# Fitting a nanobody to a phage tail assembly chaperone-like protein

How can one small binder satisfy a surface that mixes greasy side chains, charges of both signs and exposed backbone? Nonpolar groups need close packing, while polar groups need partners to replace the water they give up. That is the problem posed by our target, a phage tail assembly chaperone-like domain-containing protein, whose site spans helices, strands and loops.

Target sequence: MARPTQDDFAVFTTRPKISTRDNDESSPTFGQRVVRDFTDAEWDDAKASAQYEIDNWDEAQLGRIRGERDYLLQQSDWAINNDSPLSSADQASVTTWRQELRDLPTSEADVADIVIPACPVSGVVDR

Starting nanobody sequence: QVQLQESGGGLVQPGGSLRLSCAASGTILSPDYVGWYRQAPGKERELVASILKPDTDLYAESVEGRFTISRDNVKNTLYLQMNSLKPEDTAMYYCRDVLLGSWGQGTQVTVSS

Modelled complex:
């Protein structure tokens, strides 16, 4: 996973356009999408918004990682339940994998280097 | 694991049209900062079109008025409608979701008489 930089965001080099629906019933363009360039102020605001995403990407990425970890743990609870239909070997593999998810180094590692391990047993999670 | 898959490229005559598709799997495409880039032989990859926010689009000056970016959230798919194609549009076209750090593998567009 690569951390985004300004070069990844077109807004830093290219003025955006905005498309809006014309809702004035007396207008010759009523019901159409009309397009105009951003003003300089709007463009500056858009650059600031993109810069905010760059500056806060680590927190956002960490949230995505934690959300995916939590989802995968919830989706795999049945696999290690007392009533699980999985073999003892498969249950052990899933248990090890679930511990890898809990041990993801979200506080120690560079967040860009964190890799969510795939479940080793097919059919346990939907992804 | 996020995967982006481009399709719709091909060989077309000058003045022709193509519609590129980028289907996402493994997650939902980000609502913001998704777009198309292209790379011609011997050149750096460059922006073609991007959705900055809903209803707010960016286009490279060279494609403005000819290309239209759009998305279908039900199909989780990004599109690029390319009209009035020129030989200088010949390139490998890539889909990107900036916030997810994802690129597609590309689809070739060749505009030749």
């Amino acid at each position: 996973m690569a951390r985004p930089t300004q070069d990844d965001f077109a807004v830093f080099t290219t003025r955006p356009k905005i498309s809006t629906r014309d809702n004035d019933e007396s207008s010759p363009t009523f019901g159409q999408r009309v397009v105009r360039d951003f003003t300089d102020a709007e463009w500056d605001d858009a650059k600031a918004s993109a810069q905010y995403e760059i500056d806060n990407w680590d927190e956002a990425q960490l949230g995505r990682i934690r959300g995916e970890r939590d989802y995968l743990l919830q989706q795999s609870d049945w696999a290690i339940n007392n009533d699980s239909p999985l073999s003892s070997a498969d249950q052990a593999s899933v248990t090890t994998w679930r511990q890898e998810l809990r041990d993801l180094p979200t506080s120690e590692a560079d967040v860009a280097d964190i890799v969510i391990p795939a479940c080793p047993v097919s059919g346990v999670v939907d992804r | 694991q996020v995967q982006l898959q481009e399709s719709g490229g091909g060989l077309v005559q000058p003045g022709g049209s193509l519609r590129l598709s980028c289907a996402a799997s493994g997650t939902i495409l980000s609502p913001d900062y998704v777009g198309w880039y292209r790379q011609a032989p011997g050149k750096e990859r460059e922006l073609v079109a991007s959705i900055l926010k809903p209803d707010t689009d960016l286009y490279a000056e060279s494609v403005e008025g000819r290309f239209t970016i759009s998305r279908d959230n039900v199909k989780n798919t990004l599109y690029l409608q390319m009209n009035s194609l020129k030989p200088e549009d010949t390139a490998m076209y890539y889909c990107r979701d900036v916030l997810l750090g994802s690129w597609g593998q590309g689809t070739q567009v060749t505009v030749s008489s």

All structures and outcomes here are computed predictions, not measurements. Residues are numbered sequentially along each chain, without an antibody numbering scheme. Mutations are always in the binder, and each variant is built on and compared with the reference, the best design so far.

## 1. p.Tyr33Phe

The p.Tyr33Phe variant is predicted to bind less strongly than the reference. In CDR1, binder Tyr33 rests against target Phe9 and Ala50 and hydrogen-bonds to the Ala50 backbone. Phenylalanine keeps the ring but yields no reliable pose, which suggests that the hydroxyl matters.

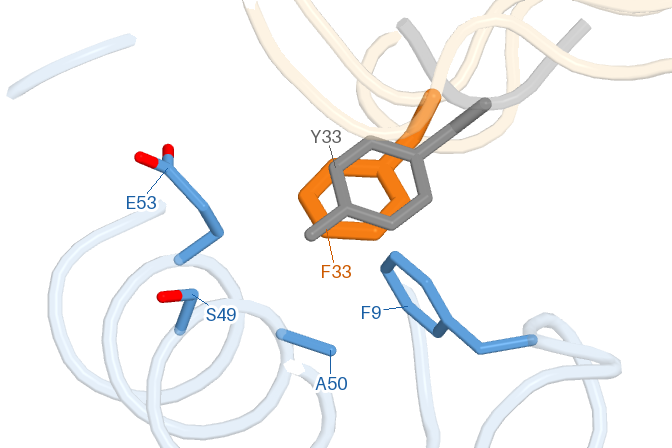
The p.Tyr33Phe site, with the old side chain gray, the new one orange, and target Phe9, Ser49, Ala50 and Glu53 blue. Dashes in these pictures mark polar contacts in a single prediction; the text follows the consensus of the predictions, so the two can differ.

## 2. p.Asp57Trp

Taken on its own, p.Asp57Trp appears neutral for predicted binding. This CDR2 position keeps its backbone-to-backbone hydrogen bond with target Lys17, and the indole adds packing against target Lys17, Ile18, Ser19 and Val35. Binder Glu64 meanwhile loses its packing on that lysine. The extra surface brings no clear benefit, so Asp57 stays.

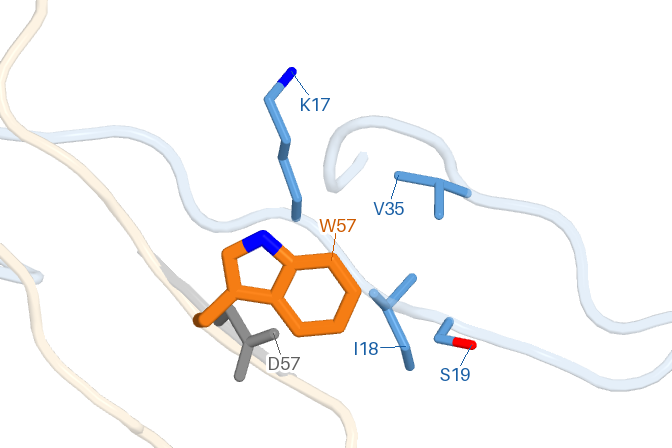
The p.Asp57Trp site with target Lys17, Ile18, Ser19 and Val35.

## 3. p.Tyr33Thr + p.Leu58Ser

The computed effect of p.Tyr33Thr + p.Leu58Ser on binding is strongly unfavorable. Besides removing the tyrosine, it takes away a CDR2 leucine that covers target Ala10, Val11, Thr14 and Pro16. The variant cannot be placed with confidence. Small polar side chains probably fill these spaces poorly, though the two effects cannot be separated.

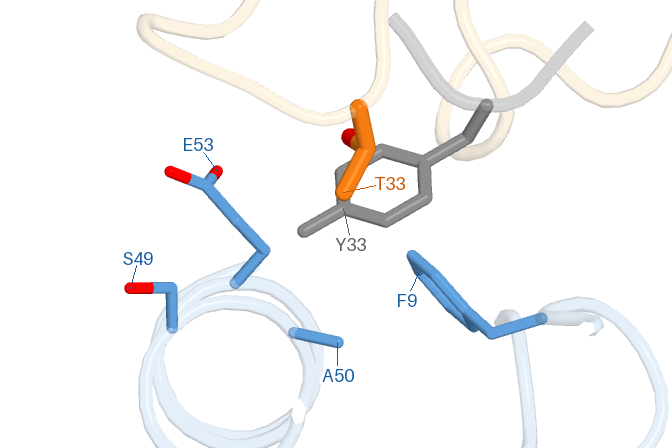
The p.Tyr33Thr site with target Phe9, Ser49, Ala50 and Glu53.

## 4. p.Leu52Tyr + p.Leu99Phe

With p.Leu52Tyr + p.Leu99Phe applied, binding is expected to be reduced. Binder Leu52 in CDR2 touches target Val11, Pro16 and Phe38. Binder Leu99 in CDR3 lies against target Phe9 and Glu53, while its backbone hydrogen-bonds to target Trp57 and Arg64. No dependable pose emerges, perhaps because one or both rings are too bulky.

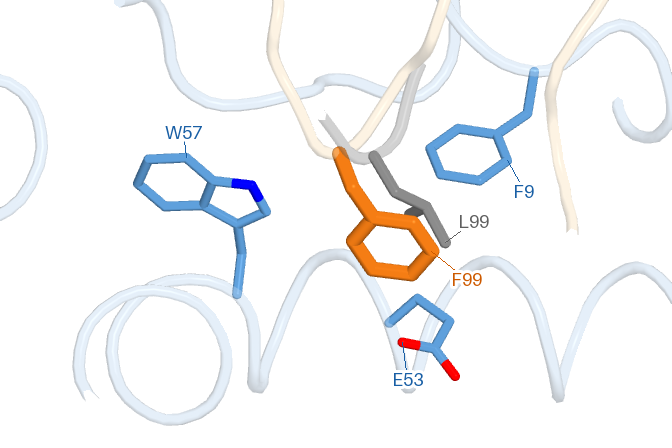
The p.Leu99Phe site with target Phe9, Glu53 and Trp57.

## 5. p.Tyr33Arg

The predicted affinity of p.Tyr33Arg sinks far below that of the reference, and its placement is uncertain. Arginine can donate hydrogen bonds, but a flexible, charged chain is probably a poor substitute for a ring against target Phe9 and Ala50. The starting design remains the reference.

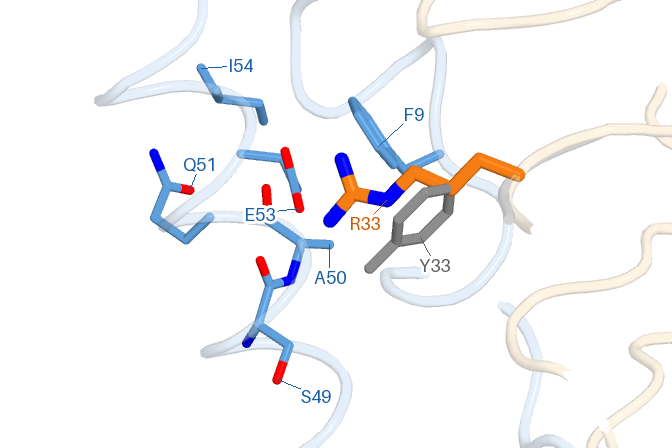
The p.Tyr33Arg variant laid onto the reference pose, with target Phe9, Ala50, Glu53 and their neighbors.

## 6. p.Gly26Pro

The p.Gly26Pro variant is predicted to bind more strongly and becomes the reference. The CDR1 glycine has no consistent partner, whereas proline meets target Arg127. Binder Leu100 also gains contact with target Arg64. Because proline restricts the backbone, it may help by steadying the loop as well as by packing.

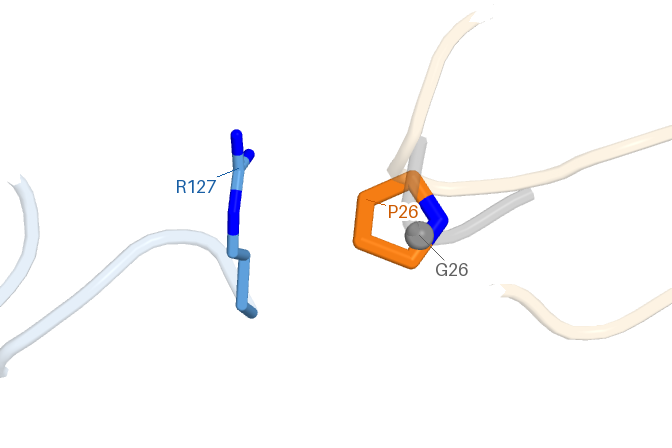
The p.Gly26Pro site with target Arg127.

## 7. p.Tyr59His + p.Val98Thr

Taken together, p.Tyr59His + p.Val98Thr appear neutral for modelled binding and are not kept. Either residue at CDR2 position 59 only grazes target Thr14. In CDR3, threonine preserves valine's packing against target Asp8 and Phe9 and adds a hydrogen bond to the Asp8 backbone. That bond may merely repay the cost of stripping water from the hydroxyl.

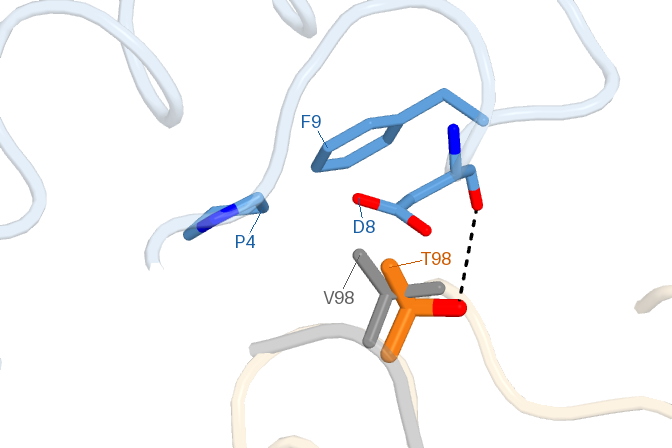
The p.Val98Thr site with target Pro4, Asp8 and Phe9.

## 8. p.Gly101Thr

The computed effect of p.Gly101Thr on binding is favorable, and it is carried forward. The CDR3 glycine hardly reaches target Met1 and Ala2, while threonine settles against target Met1 and Trp57. A side chain here seems to fill otherwise unused space beside the target's N-terminus.

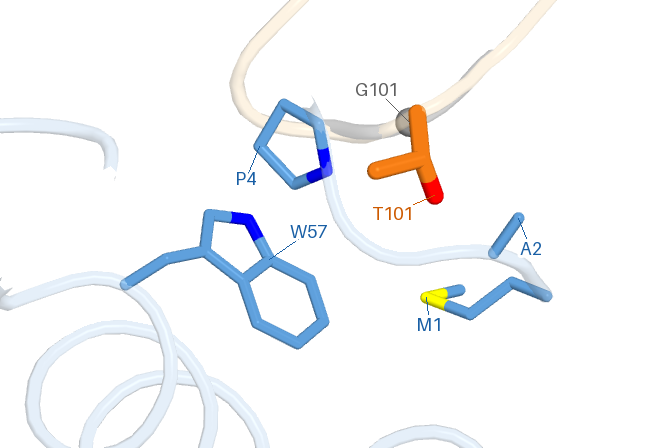
The p.Gly101Thr site with target Met1, Ala2, Pro4 and Trp57.

## 9. p.Thr56Ile + p.Leu100Trp

With p.Thr56Ile + p.Leu100Trp applied, predicted binding is enhanced, and both enter the reference. In CDR2, isoleucine keeps the contact with target Phe38 and adds target Ile18, a sensible nonpolar match. In CDR3, tryptophan extends beyond target Arg64 to Gln61, Ile65, Glu68 and Ile116. Binder Pro26 also trades target Arg127 for Ile116 and Ala118. Either mutation, or both, could supply the gain.

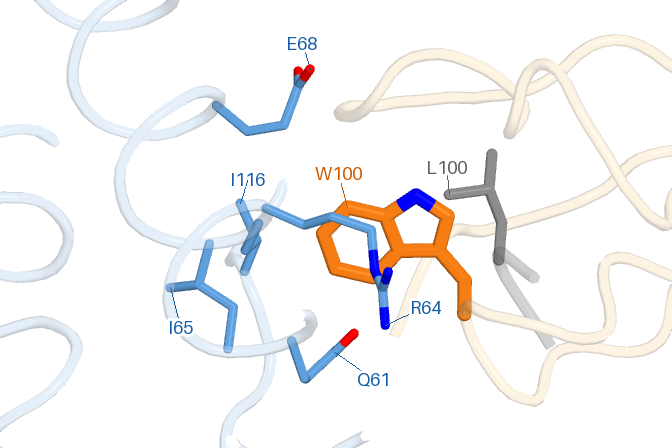
The p.Leu100Trp site with target Gln61, Arg64, Ile65, Glu68 and Ile116.

## 10. p.Ile28Arg + p.Asp55Ser + p.Leu58Met + p.Thr101Arg

The predicted affinity of p.Ile28Arg + p.Asp55Ser + p.Leu58Met + p.Thr101Arg rises above that of the reference, and all four are carried forward. In CDR1, Arg28 gives up isoleucine's contact with target Arg127 but keeps a backbone hydrogen bond to target Glu68, adds a salt bridge to it and touches target Tyr71. Binder Arg101 retains packing against target Pro4 and Trp57 and hydrogen-bonds to the backbone of target Met1, Ala2 and Ala112.

In CDR2, Ser55 forfeits the salt bridge to target Arg33, and Met58 covers the same patch as leucine. The arginines are plausible contributors, but neither is isolated.

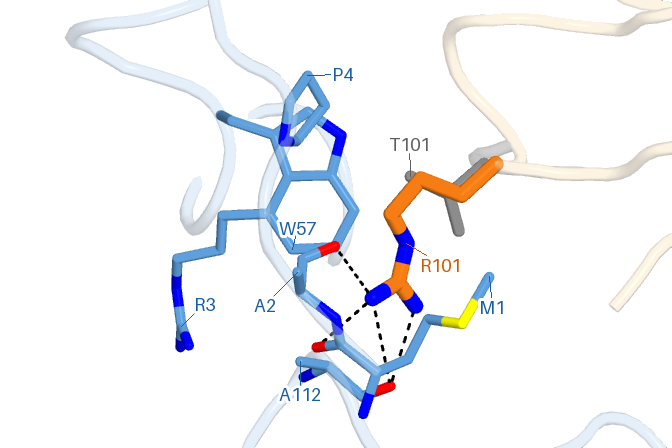
The p.Thr101Arg site with target Met1, Ala2, Arg3, Pro4, Trp57 and Ala112.

## 11. p.Thr27Ile + p.Arg28His + p.Tyr33Thr + p.Leu99Ile

The p.Thr27Ile + p.Arg28His + p.Tyr33Thr + p.Leu99Ile variant is predicted to bind far less strongly than the reference. Beforehand, binder Thr27 and Arg28 both engage target Glu68, and binder Tyr33 and Leu99 both lean on target Phe9. Afterward there is no trustworthy pose to inspect. Losing Tyr33 is a likely cause, given the single mutations there, but the others may add to it.

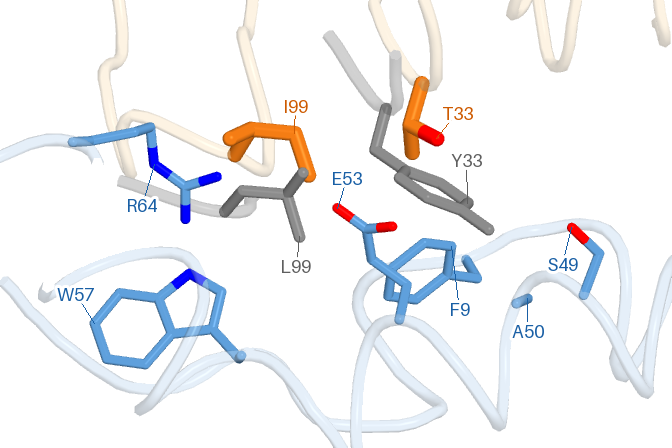
The p.Leu99Ile and p.Tyr33Thr sites with target Phe9, Ser49, Ala50, Glu53, Trp57 and Arg64.

## 12. p.Tyr33Phe + p.Leu99Tyr

As a pair, p.Tyr33Phe + p.Leu99Tyr appear to disfavor predicted binding strongly. Both positions again border target Phe9, and the pose is unresolved. In this reference binder Tyr33 shows no hydrogen bond to target Ala50, so loss of that bond is an incomplete explanation. Crowding by the larger residue at 99 may contribute.

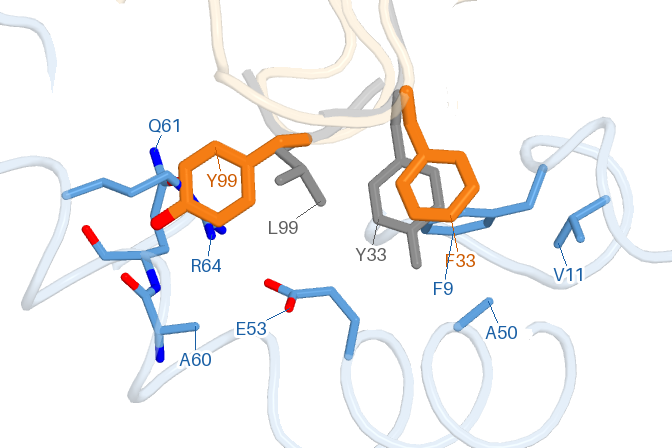
The p.Tyr33Phe + p.Leu99Tyr variant laid onto the reference pose, with target residues including Phe9, Ala50, Glu53 and Arg64.

## 13. p.Ser55Asp + p.Trp100Leu

The computed effect of p.Ser55Asp + p.Trp100Leu on binding is favorable, so both starting residues return to the reference. Binder Asp55 recovers its salt bridge with target Arg33, and its backbone now bonds to that arginine instead of target Ser19. Of tryptophan's broad footprint, binder Leu100 keeps only target Arg64.

The pose shifts too: binder Tyr33 regains its bond to target Ala50, and binder Pro26 returns to target Arg127, although binder Asp32 nears the like-charged target Glu53. The restored polar bonds may outweigh the lost packing. A residue that arrives in a successful combination, as Trp100 does, can still be dispensable.

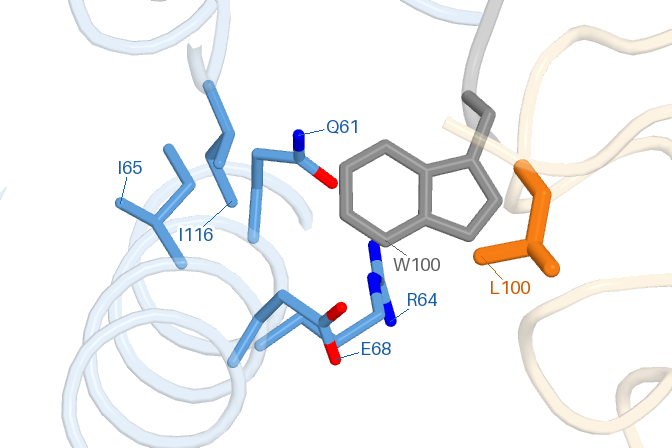
The p.Trp100Leu site with target Gln61, Arg64, Ile65, Glu68 and Ile116.

## 14. p.Asp57Thr + p.Leu99Val

With p.Asp57Thr + p.Leu99Val applied, binding is expected to be greatly reduced. In the shifted reference, binder Asp57 pairs with the backbone of target Ser19 and forms a salt bridge with target Arg33. Threonine loses both and pairs with the backbone of target Lys17. Binder Val99 keeps the backbone bond to target Trp57 but loses target Phe9 and Glu53, presumably because it is shorter than leucine.

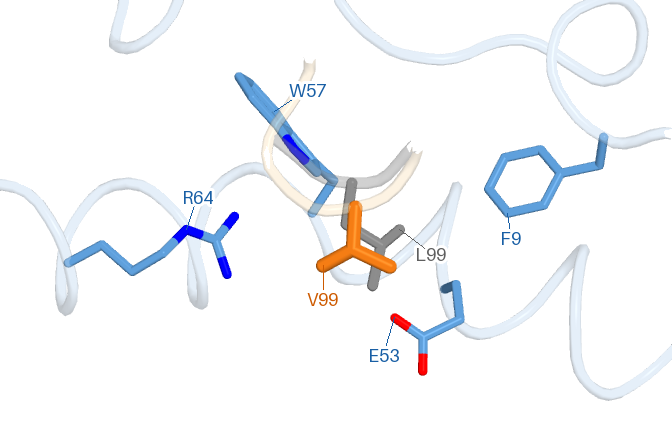
The p.Leu99Val site with target Phe9, Glu53, Trp57 and Arg64.

## 15. p.Met58Leu + p.Arg101Gly

The modelled affinity of p.Met58Leu + p.Arg101Gly falls below that of the reference. Leucine keeps methionine's contacts with target Pro16 and Phe38 and adds target Ile18. Glycine, however, surrenders all of arginine's packing and its bonds to the backbone of target Met1 and Ala112. The contacts point to position 101, without proving it.

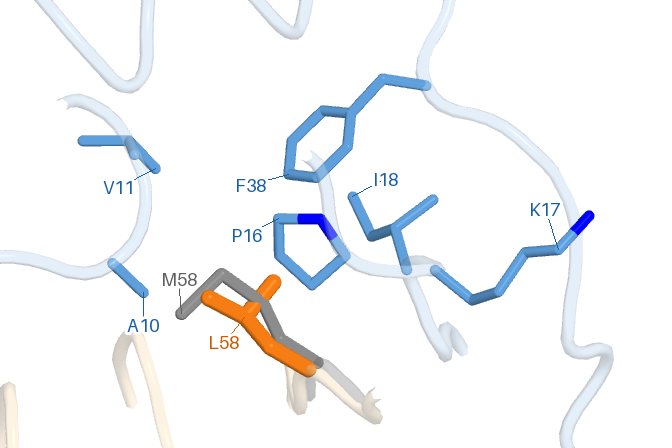
The p.Met58Leu site with target Ala10, Val11, Pro16, Lys17, Ile18 and Phe38.

## 16. p.Val98Thr + p.Leu99Tyr

The p.Val98Thr + p.Leu99Tyr variant is predicted to bind much more weakly than the reference. Both original residues touch target Phe9, and their replacements give no convincing pose. Since Thr98 is tolerated in variant 7, albeit in another background, suspicion falls mainly on the tyrosine.

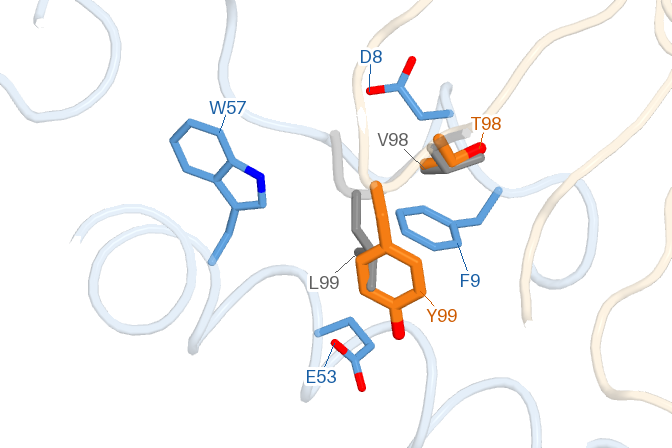
The p.Leu99Tyr and p.Val98Thr sites with target Asp8, Phe9, Glu53 and Trp57.

## 17. p.Arg96Ser + p.Leu100Phe

Together, p.Arg96Ser + p.Leu100Phe appear highly unfavorable for predicted binding. In CDR3, Arg96 holds target Asp8 through packing, a salt bridge and a hydrogen bond to its backbone, while serine makes no lasting contact. Binder Phe100 adds contact with target Glu68, and binder Arg101 picks up a salt bridge to target Asp8, but binder Tyr33 loses its bond to target Ala50. The missing Arg96 is the likelier cause.

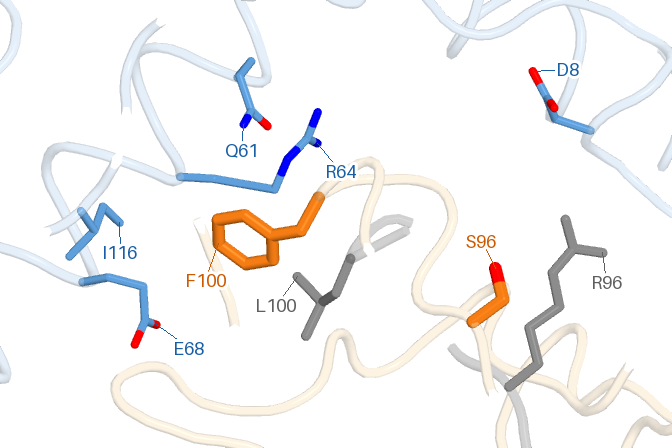
The p.Leu100Phe and p.Arg96Ser sites with target Asp8, Gln61, Arg64, Glu68 and Ile116.

## 18. p.Asp57Asn

The computed effect of p.Asp57Asn on binding is roughly nil, and the reference stands. Asparagine loses the salt bridge to target Arg33 and moves its backbone pairing from target Ser19 to Lys17, while binder Leu52 gains target Val11 and Pro16. Threonine makes the same switch in variant 14, which suggests that the large loss there comes mostly from p.Leu99Val.

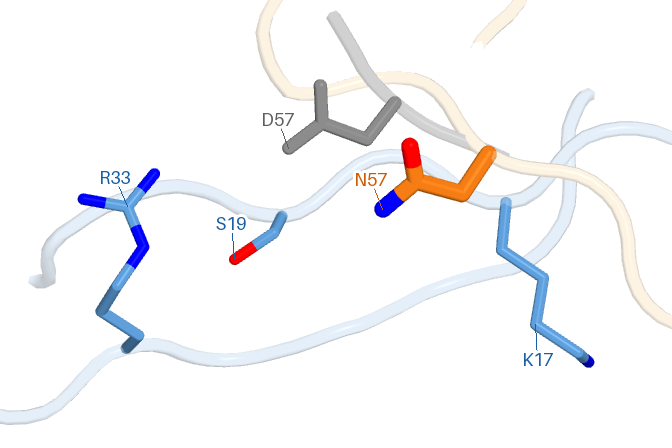
The p.Asp57Asn site with target Lys17, Ser19 and Arg33.

## What this target wants

The best design is variant 13, predicted to bind far better than the start, with a confidently modelled interface. Its net changes are p.Gly26Pro + p.Ile28Arg + p.Thr56Ile + p.Leu58Met + p.Gly101Arg.

Final sequence: QVQLQESGGGLVQPGGSLRLSCAASPTRLSPDYVGWYRQAPGKERELVASILKPDIDMYAESVEGRFTISRDNVKNTLYLQMNSLKPEDTAMYYCRDVLLRSWGQGTQVTVSS

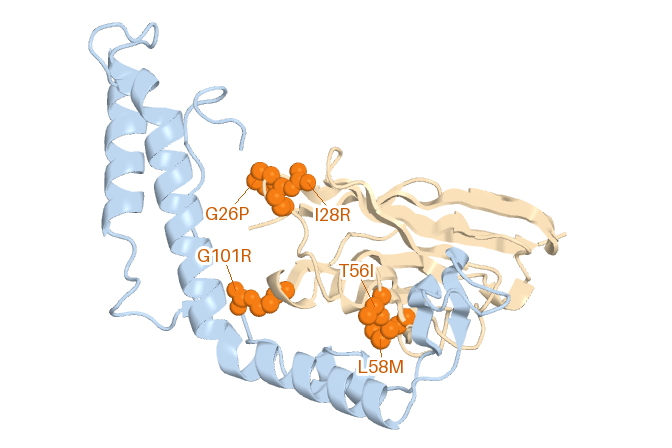
The final complex, with the target pale blue, the binder pale orange and side chains that differ from the start as orange spheres.

The predictions favor keeping binder Tyr33 and Leu99 around target Phe9, with a valine-sized residue at 98 and, probably, Arg96 paired with target Asp8. They reward proline at binder position 26 and a side chain at 101, where arginine reaches both target Trp57 and exposed backbone.

Along CDR2, the favored design pairs backbone with the target strand at Lys17 and Ser19. It sets nonpolar binder Ile56 against target Ile18, binder Met58 against target Pro16 and Phe38, and acidic binder Asp55 and Glu64 opposite target Arg33 and Lys17, respectively. Binder position 57 is more forgiving, accepting tryptophan or asparagine in the backgrounds tried.

The predictions argue against replacing binder Tyr33, even with phenylalanine. Every variant that alters binder Leu99 also fares worse, although none alters it alone. Nor do they favor bulk for its own sake: larger rings at binder positions 57 and 100 touch more of the target without reliably improving predicted binding.